# Nanobody variants against a RelE/ParE family protein

The target was a plasmid stabilization system protein of the RelE/ParE family, from Bacillota.

Target sequence: MISYEIIITPRAAADFTELHDYIAGVLCSPETAFAYINALQTELNTLSQMPERIRPIESEPWHSKSIRRILIKNFYAYYLISKDDCCVYVVSIIYSKRDQLKQLETIKSTLPK

Starting nanobody sequence: EVQLVESGGGLVQPGGSLRLSCAASGFVFSFLAMYWVRQAPGKGLEWVATISYDGSNKYYVDSVKGRFTISRDNAKKSLYLQMNSLRAEDTAVYYCARGAGTNPRPSYRRLRFDYRGQGTLVTVSS

Folding the sequences together gives this model.
Amino acid sequence: MISYEIIITPRAAADFTELHDYIAGVLCSPETAFAYINALQTELNTLSQMPERIRPIESEPWHSKSIRRILIKNFYAYYLISKDDCCVYVVSIIYSKRDQLKQLETIKSTLPK
Amino acid sequence: EVQLVESGGGLVQPGGSLRLSCAASGFVFSFLAMYWVRQAPGKGLEWVATISYDGSNKYYVDSVKGRFTISRDNAKKSLYLQMNSLRAEDTAVYYCARGAGTNPRPSYRRLRFDYRGQGTLVTVSS
Repeated sequence: MISYEIIITPRAAADFTELHDYIAGVLCSPETAFAYINALQTELNTLSQMPERIRPIESEPWHSKSIRRILIKNFYAYYLISKDDCCVYVVSIIYSKRDQLKQLETIKSTLPK
Repeated sequence: EVQLVESGGGLVQPGGSLRLSCAASGFVFSFLAMYWVRQAPGKGLEWVATISYDGSNKYYVDSVKGRFTISRDNAKKSLYLQMNSLRAEDTAVYYCARGAGTNPRPSYRRLRFDYRGQGTLVTVSS
């Protein structure tokens, strides 16, 4: 029963802010934005348990970096596991209907080496 | 664009009370854990209190347990520190800090924060 601490990288925090601002501002529903973000957080927190249950993405260069993803509502949450410090690093949140590879290229330089 | 603005500091007698506030903007406040840290004159930063993203978990350094209460209002994007039974050793600049996690473990040596405000001075003097 190893429990992992969930760490939100600056890029992932920005992704959440963009999502929140879209729902609150464009859809004119701050209450819906709050509820949706809460639901995403609840699902992300499940990664504290058995985050290795999802295999790394097969395509390179993401596979050799051990990047994993989980589908939460309409978003893929991309993450890394650090067993040494018992942390799961959420590196990006990407809308599932966007070109995932194109979006991942924009964060490639911000990933751990 | 991330901003944290502390307020509520001042001069107070030993045994007195103060309530600190922190106004957050530029990020989804309700997603991240928050900290209060302090810096006494000539000393390094000391962790004071932690609150999880939803307020369900609260942790304190031993020297303030039972005297300080951390709280948050996610709708108002505000963090608070109620300080009671103040002592001279509580004199410090108090900083609000944004956690890098949602529900950090209760360990002051594993503080993970990426932004802090400019601070508010609390002076406890007779």

All structures and effects on binding described here came from computation rather than measurement.

## 1. Tyr53→Gln + Ala100→Trp

Relative to the reference (the best design so far, initially the starting nanobody), Tyr53→Gln + Ala100→Trp weakened the predicted association. With each chain numbered sequentially, binder Tyr53 in CDR2 had packed against target Gln41 and hydrogen-bonded to target Asn45, while Ala100 in CDR3 shared a backbone hydrogen bond with target Ile8. The mutant could not be placed reliably, and neither change could be blamed alone.

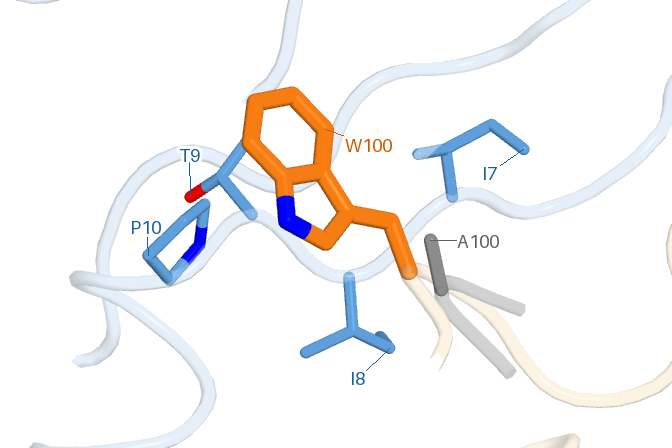
Ala100→Trp near target Ile7, Ile8, Thr9 and Pro10, with the old side chain gray, the new one orange and target residues blue. These views use one predicted model apiece and draw its polar contacts as dashes; a bond that most other predictions lack is treated as absent in the text.

## 2. Arg105→Tyr

The main predicted effect of Arg105→Tyr was a weaker interaction. In CDR3, Arg105 had rested against target Ser3 and hydrogen-bonded to its backbone. A rigid phenol may have been hard to accommodate there, but the mutant gave no dependable pose to confirm this.

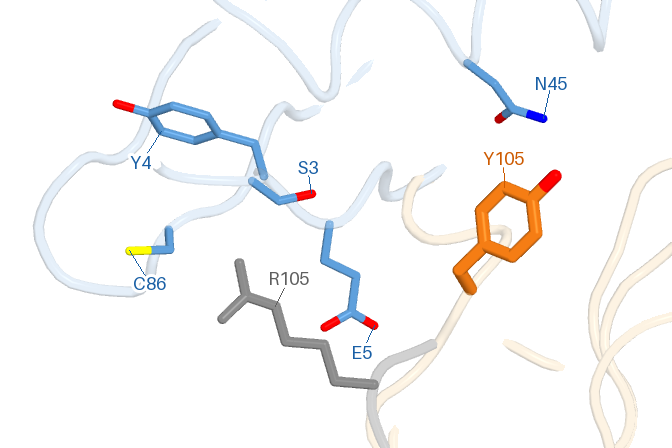
Arg105→Tyr, overlaid on the reference pose, near target Ser3, Tyr4 and Glu5.

## 3. Phe27→Gln + Ala100→Phe

The Phe27→Gln + Ala100→Phe mutant was expected to bind worse than the reference. Phe27 in CDR1 had only grazed target Thr17, whereas Ala100 had bonded to the backbone of target Ile8. An aromatic ring at position 100 may have crowded that pairing, although the mutant's placement was uncertain and neither ring had been tested alone.

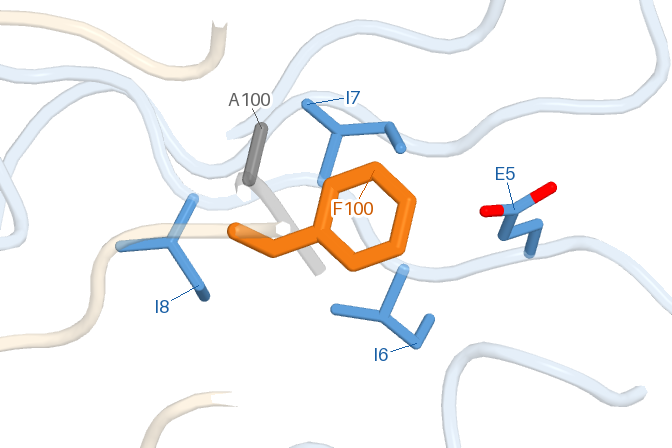
Ala100→Phe, overlaid on the reference pose, beside target Glu5 to Ile8.

## 4. Gly101→Pro

With Gly101→Pro, the binder's modelled hold on the target became looser. Gly101 in CDR3 had lightly touched target strand residues Ile6, Ile7 and Ile8. No reliable pose emerged, but proline restricts the backbone and lacks an amide hydrogen, so it may have suited a loop running beside a strand poorly.

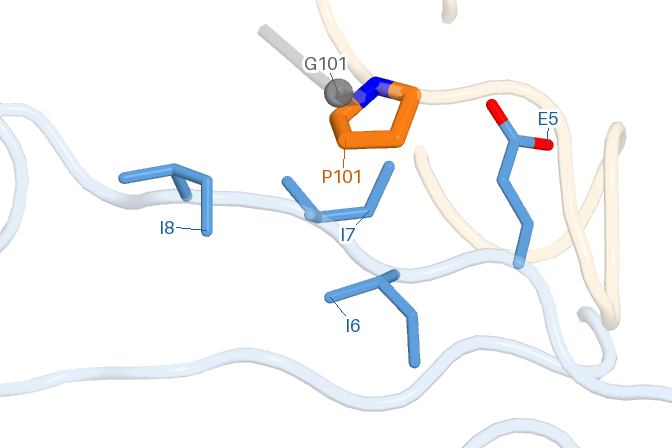
Gly101→Pro, overlaid on the reference pose, beside target Glu5 to Ile8.

## 5. Pro104→Ala

Compared with the reference, Pro104→Ala weakened the computed association. Pro104 in CDR3 had only brushed target Glu5, too little to explain the result, and the mutant's position was unresolved. The proline may instead have helped to shape the loop. The starting design remained the reference.

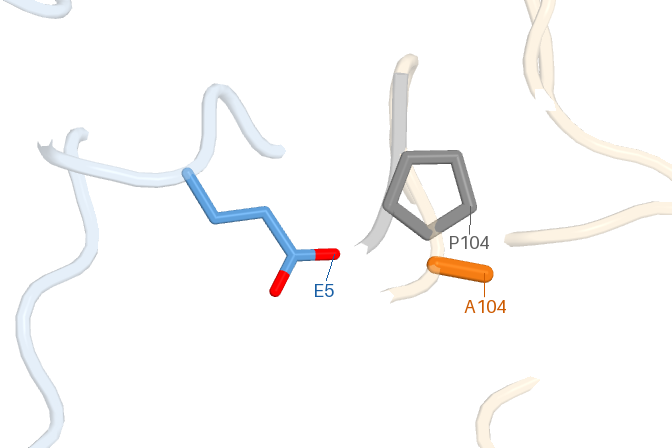
Pro104→Ala near target Glu5.

## 6. Phe31→Ile

Phe31→Ile was predicted to strengthen the interaction and was carried forward. In CDR1, Phe31 had packed against target Ile8, Phe16, Ile37, Gln41 and Leu44. Ile31 retained only the packing with Phe16 and Gln41 and the backbone hydrogen bond to Gln41. The reduced contact did not explain the gain, though the smaller side chain may have fitted this largely hydrophobic surface with less strain.

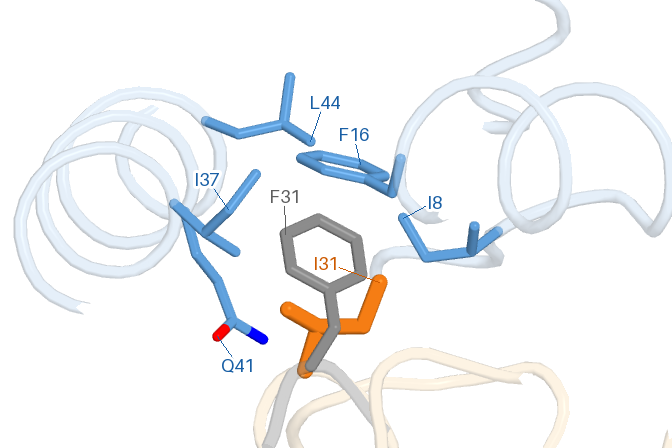
Phe31→Ile among target Ile8, Phe16, Ile37, Gln41 and Leu44.

## 7. Gly101→Ser

The Gly101→Ser mutant was expected to bind better and became the reference. Where glycine had skimmed the target strand, Ser101 packed against target Glu5 and hydrogen-bonded to both Glu5 and the backbone of target Ile6. A small hydroxyl side chain plausibly helped anchor CDR3 there. Elsewhere, binder Ser30 gained packing with target Phe34, and binder Arg112 lost its packing with target Ile7.

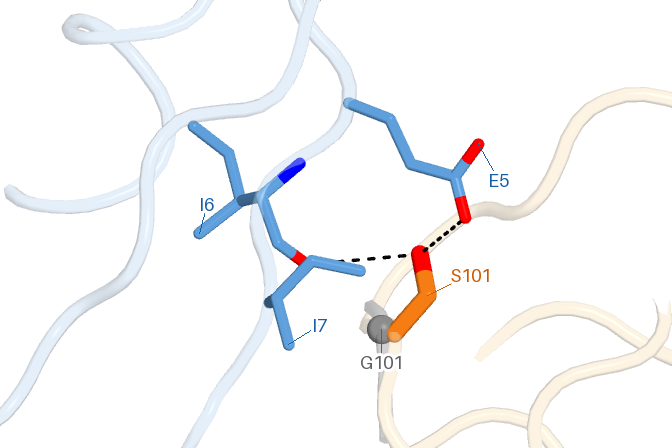
Gly101→Ser beside target Glu5, Ile6 and Ile7.

## 8. Gly26→Pro + Arg112→Pro

After Gly26→Pro + Arg112→Pro, the modelled hold was far looser. Arg112 in CDR3 had formed a salt bridge with target Asp85 and a hydrogen bond with target Tyr89, while Gly26 in CDR1 had just reached target Thr17. Neither proline kept a stable contact, the binder shifted, and its Ser30 left target Phe34. Loss of the charge pair was a likely contributor, but either proline could also have distorted its loop.

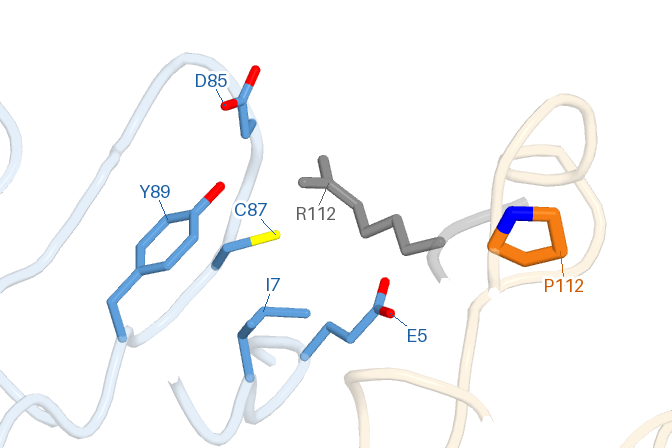
Arg112→Pro near target Ile7, Asp85 and Tyr89.

## 9. Tyr53→Arg + Ala100→Val

Relative to the reference, Tyr53→Arg + Ala100→Val did not appreciably alter the predicted association, and neither change was kept. Arg53 preserved packing with target Gln41 and added a hydrogen bond to target Asn38. Val100 kept the backbone bond to target Ile8 and packed against Ile7. Binder Val28 and Arg105 gained packing with target Thr17 and Glu5, respectively, but binder Ile31 lost its backbone bond to Gln41. Gains and losses may have cancelled.

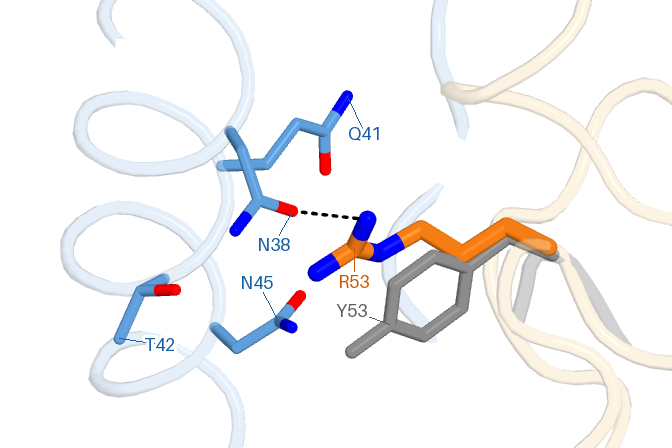
Tyr53→Arg near target Asn38, Gln41, Thr42 and Asn45.

## 10. Ser101→Thr

The computed consequence of Ser101→Thr was a weaker interaction. Threonine reproduced serine's contacts with target Glu5 and the backbone of target Ile6, so these did not account for the difference. Its extra methyl group may have been awkward so close to the strand.

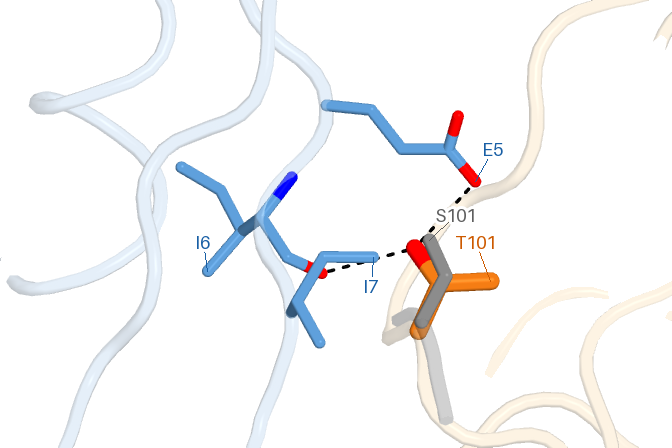
Ser101→Thr beside target Glu5, Ile6 and Ile7.

## 11. Asn103→His

The Asn103→His mutant was predicted to bind worse. Asn103 in CDR3 had made marginal contact with target Glu5, and histidine made similarly faint contact with Glu5 and target Asn45. Neighbouring binder Thr102 gained packing with target Gln41. These contacts left the decline unexplained.

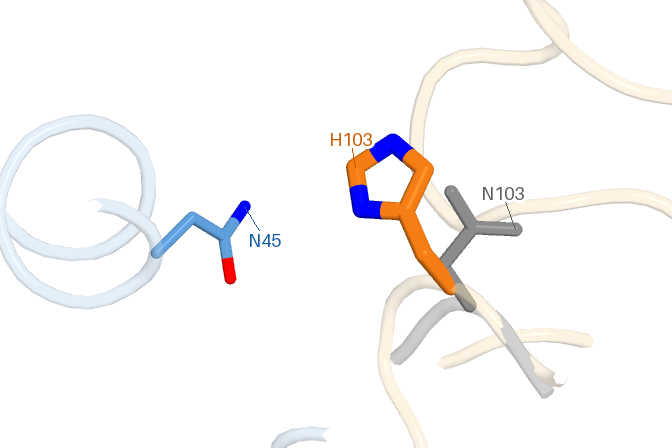
Asn103→His near target Asn45.

## 12. Arg105→Gly

With Arg105→Gly, the modelled hold was neither tighter nor looser, and the reference stood. Glycine gave up the hydrogen bond to the backbone of target Ser3 and made no lasting contact, while binder Ser30 lost its packing with target Phe34. Both interactions therefore appeared dispensable in this background.

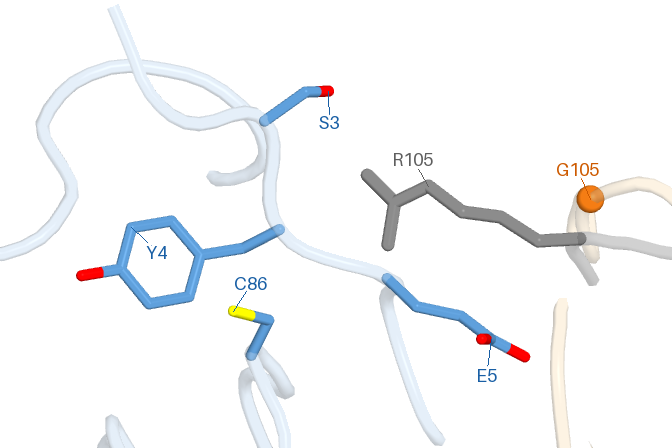
Arg105→Gly near target Ser3, Tyr4, Glu5 and Cys86.

## 13. Tyr53→Ser

Against the reference, Tyr53→Ser left the predicted association about the same and was not retained. A hydrogen bond to target Gln41 replaced the ring's packing against that residue, and binder Ser30 again left target Phe34. This polar helix face seemed to accept either kind of contact.

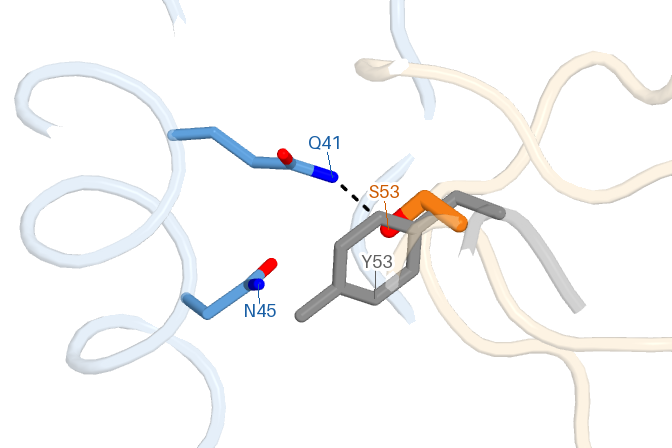
Tyr53→Ser near target Gln41 and Asn45.

## 14. Val28→Ser

Val28→Ser was computed to weaken the interaction. Val28 in CDR1 had packed against target Phe16 and His20, whereas serine only skimmed these residues and Thr17 on the same helix. Binder Ser30 gained a hydrogen bond to target Asn38, and framework Asn74 packed against target Phe34, but these apparently did not make up for the lost nonpolar contact.

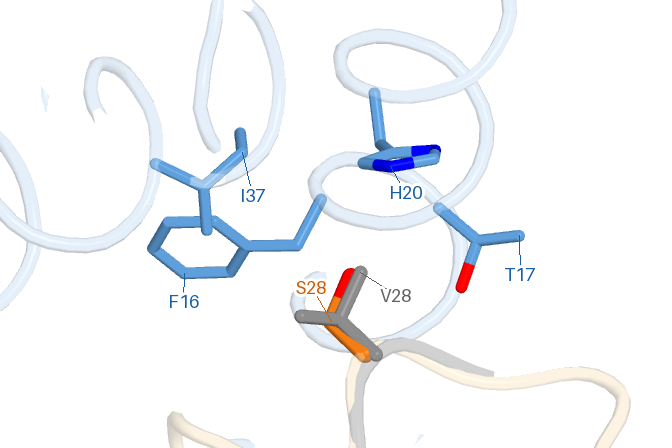
Val28→Ser near target Phe16, Thr17, His20 and Ile37.

## 15. Arg105→His

The Arg105→His mutant was expected to bind about as well as the reference, which stayed in place. Histidine lost the bond to the backbone of target Ser3 and only grazed target Glu5. Binder Tyr53 gained packing with target Asn45, while binder Ser30 lost it with target Phe34. As with glycine, the result suggested that arginine's charge mattered little here.

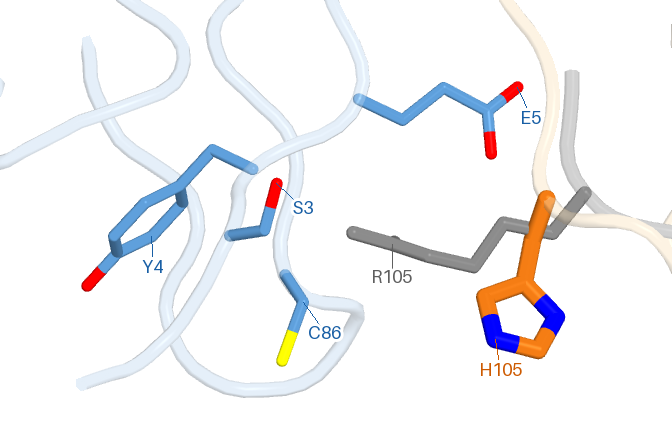
Arg105→His near target Ser3, Tyr4, Glu5 and Cys86.

## 16. Leu32→Phe + Ala100→Lys

With Leu32→Phe + Ala100→Lys, the modelled hold became tighter, and both changes entered the reference. Phe32 in CDR1 packed against target Ile8 as leucine had, and Lys100 kept the backbone bond to that residue. Binder Val28, Tyr53 and Asn74 gained packing with target Thr17, Asn45 and Phe34, respectively, while binder Ser101 lost its bond to the target Ile6 backbone. Closer seating against the helices may have helped, but this mutant did not separate the two changes.

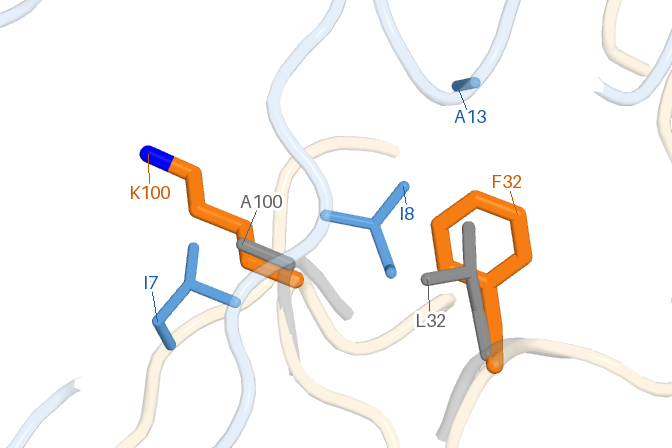
Leu32→Phe + Ala100→Lys near target Ile7, Ile8 and Ala13.

## 17. Phe27→Ile + Lys100→Met

Relative to the new reference, Phe27→Ile + Lys100→Met greatly weakened the predicted association. Ile27 lost a faint contact with target Thr17, while Met100 kept the backbone bond to target Ile8 and packed against target Ile7. Binder Arg112 also gained packing with Ile7, and binder Ser101 lost it. New hydrogen bonds joined binder Tyr53 to target Asn45 and Ser101 to the target Ile6 backbone. These differences, mostly gains, did not explain so large a decline.

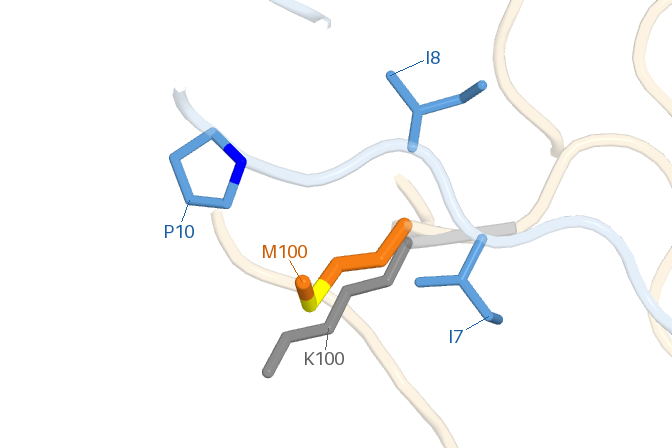
Lys100→Met near target Ile7, Ile8 and Pro10.

## 18. Ile31→Phe + Ser101→Gly

The predicted effect of Ile31→Phe + Ser101→Gly was a much weaker interaction. Phe31 regained packing with target Ile8, Ile37 and Leu44, and binder Tyr53 hydrogen-bonded to target Asn45. Gly101, however, lost serine's hydrogen bond to target Glu5 and its packing with Glu5 and Ile7. The double reversion agreed with mutants 6 and 7, although each change's share was unknown.

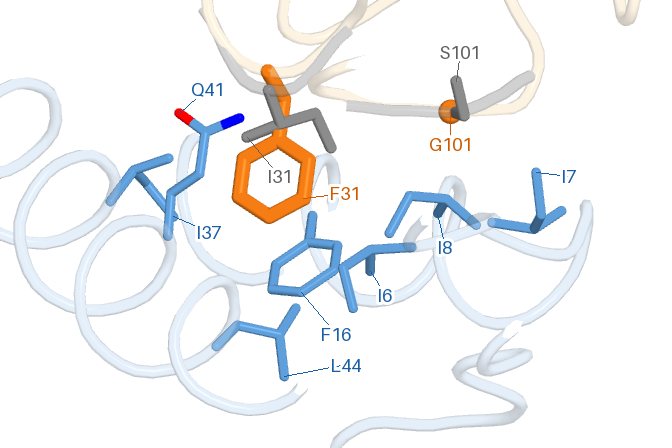
Ile31→Phe + Ser101→Gly among target Ile6, Ile7, Ile8, Phe16, Ile37, Gln41 and Leu44.

## 19. Lys100→Met

The Lys100→Met mutant was expected to bind far worse. Methionine kept the backbone bond to target Ile8 and packed against target Ile7, while binder Ser101 lost its Ile7 packing and binder Tyr53 gained a hydrogen bond to target Asn45. This change thus sufficed for a large predicted loss without Phe27→Ile. Lysine's positive charge may have suited the target's acidic residues, but no salt bridge from it was seen.

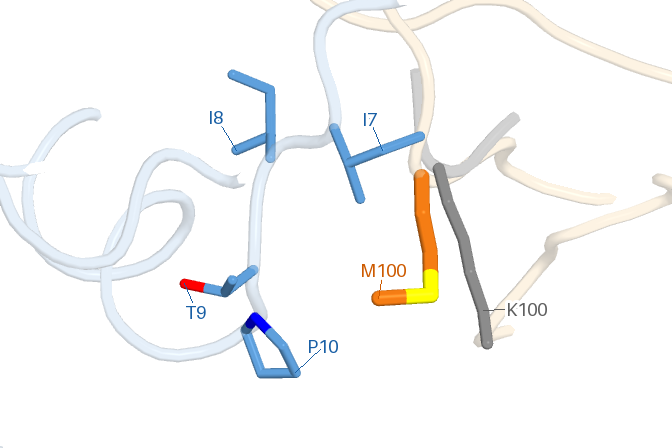
Lys100→Met near target Ile7, Ile8, Thr9 and Pro10.

## Final design and target preferences

Mutant 16 was the best design, carrying Phe31→Ile + Leu32→Phe + Ala100→Lys + Gly101→Ser. It was predicted to bind far better than the starting nanobody, and its interface was modelled with moderate confidence.

Final sequence: EVQLVESGGGLVQPGGSLRLSCAASGFVFSIFAMYWVRQAPGKGLEWVATISYDGSNKYYVDSVKGRFTISRDNAKKSLYLQMNSLRAEDTAVYYCARGKSTNPRPSYRRLRFDYRGQGTLVTVSS

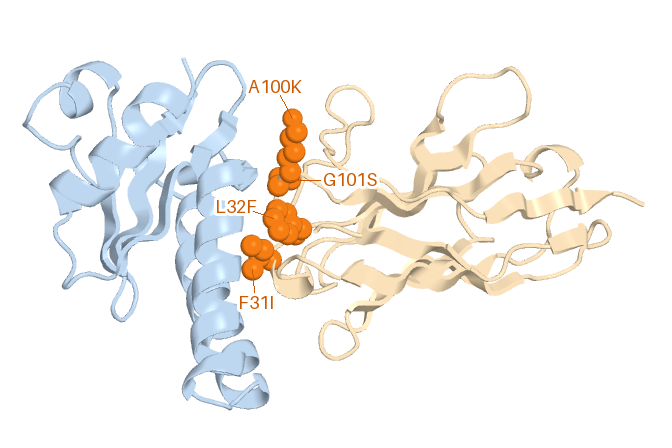
The final complex, with the target pale blue, the binder pale orange and side chains that differ from the start as orange spheres.

The predictions favored a binder that paired CDR3 with the target's strand and set nonpolar CDR1 residues against its helices. Binder Lys100 and Thr102 made backbone bonds to target Ile8 and Ile6, with Thr102 also bonding to target Asn45. Lysine was strongly preferred to methionine at binder position 100. Position 101 favored serine's small hydroxyl beside target Glu5 over glycine, threonine or proline, and binder Arg112 supplied a positive partner for target Asp85.

In CDR1, the models favored valine over serine at position 28, against target Phe16 and His20, and isoleucine over phenylalanine at 31, against target Phe16 and Gln41. Binder Phe32 covered target Ile8, though its benefit was never isolated. Binder positions 53 and 105 were more tolerant, accepting serine at 53 and glycine or histidine at 105.

The predictions disfavored the binder changes Asn103→His, Pro104→Ala and Arg105→Tyr. Aromatic residues at 100 and prolines at 26 and 112 also appeared best avoided, although these were tested only in paired changes.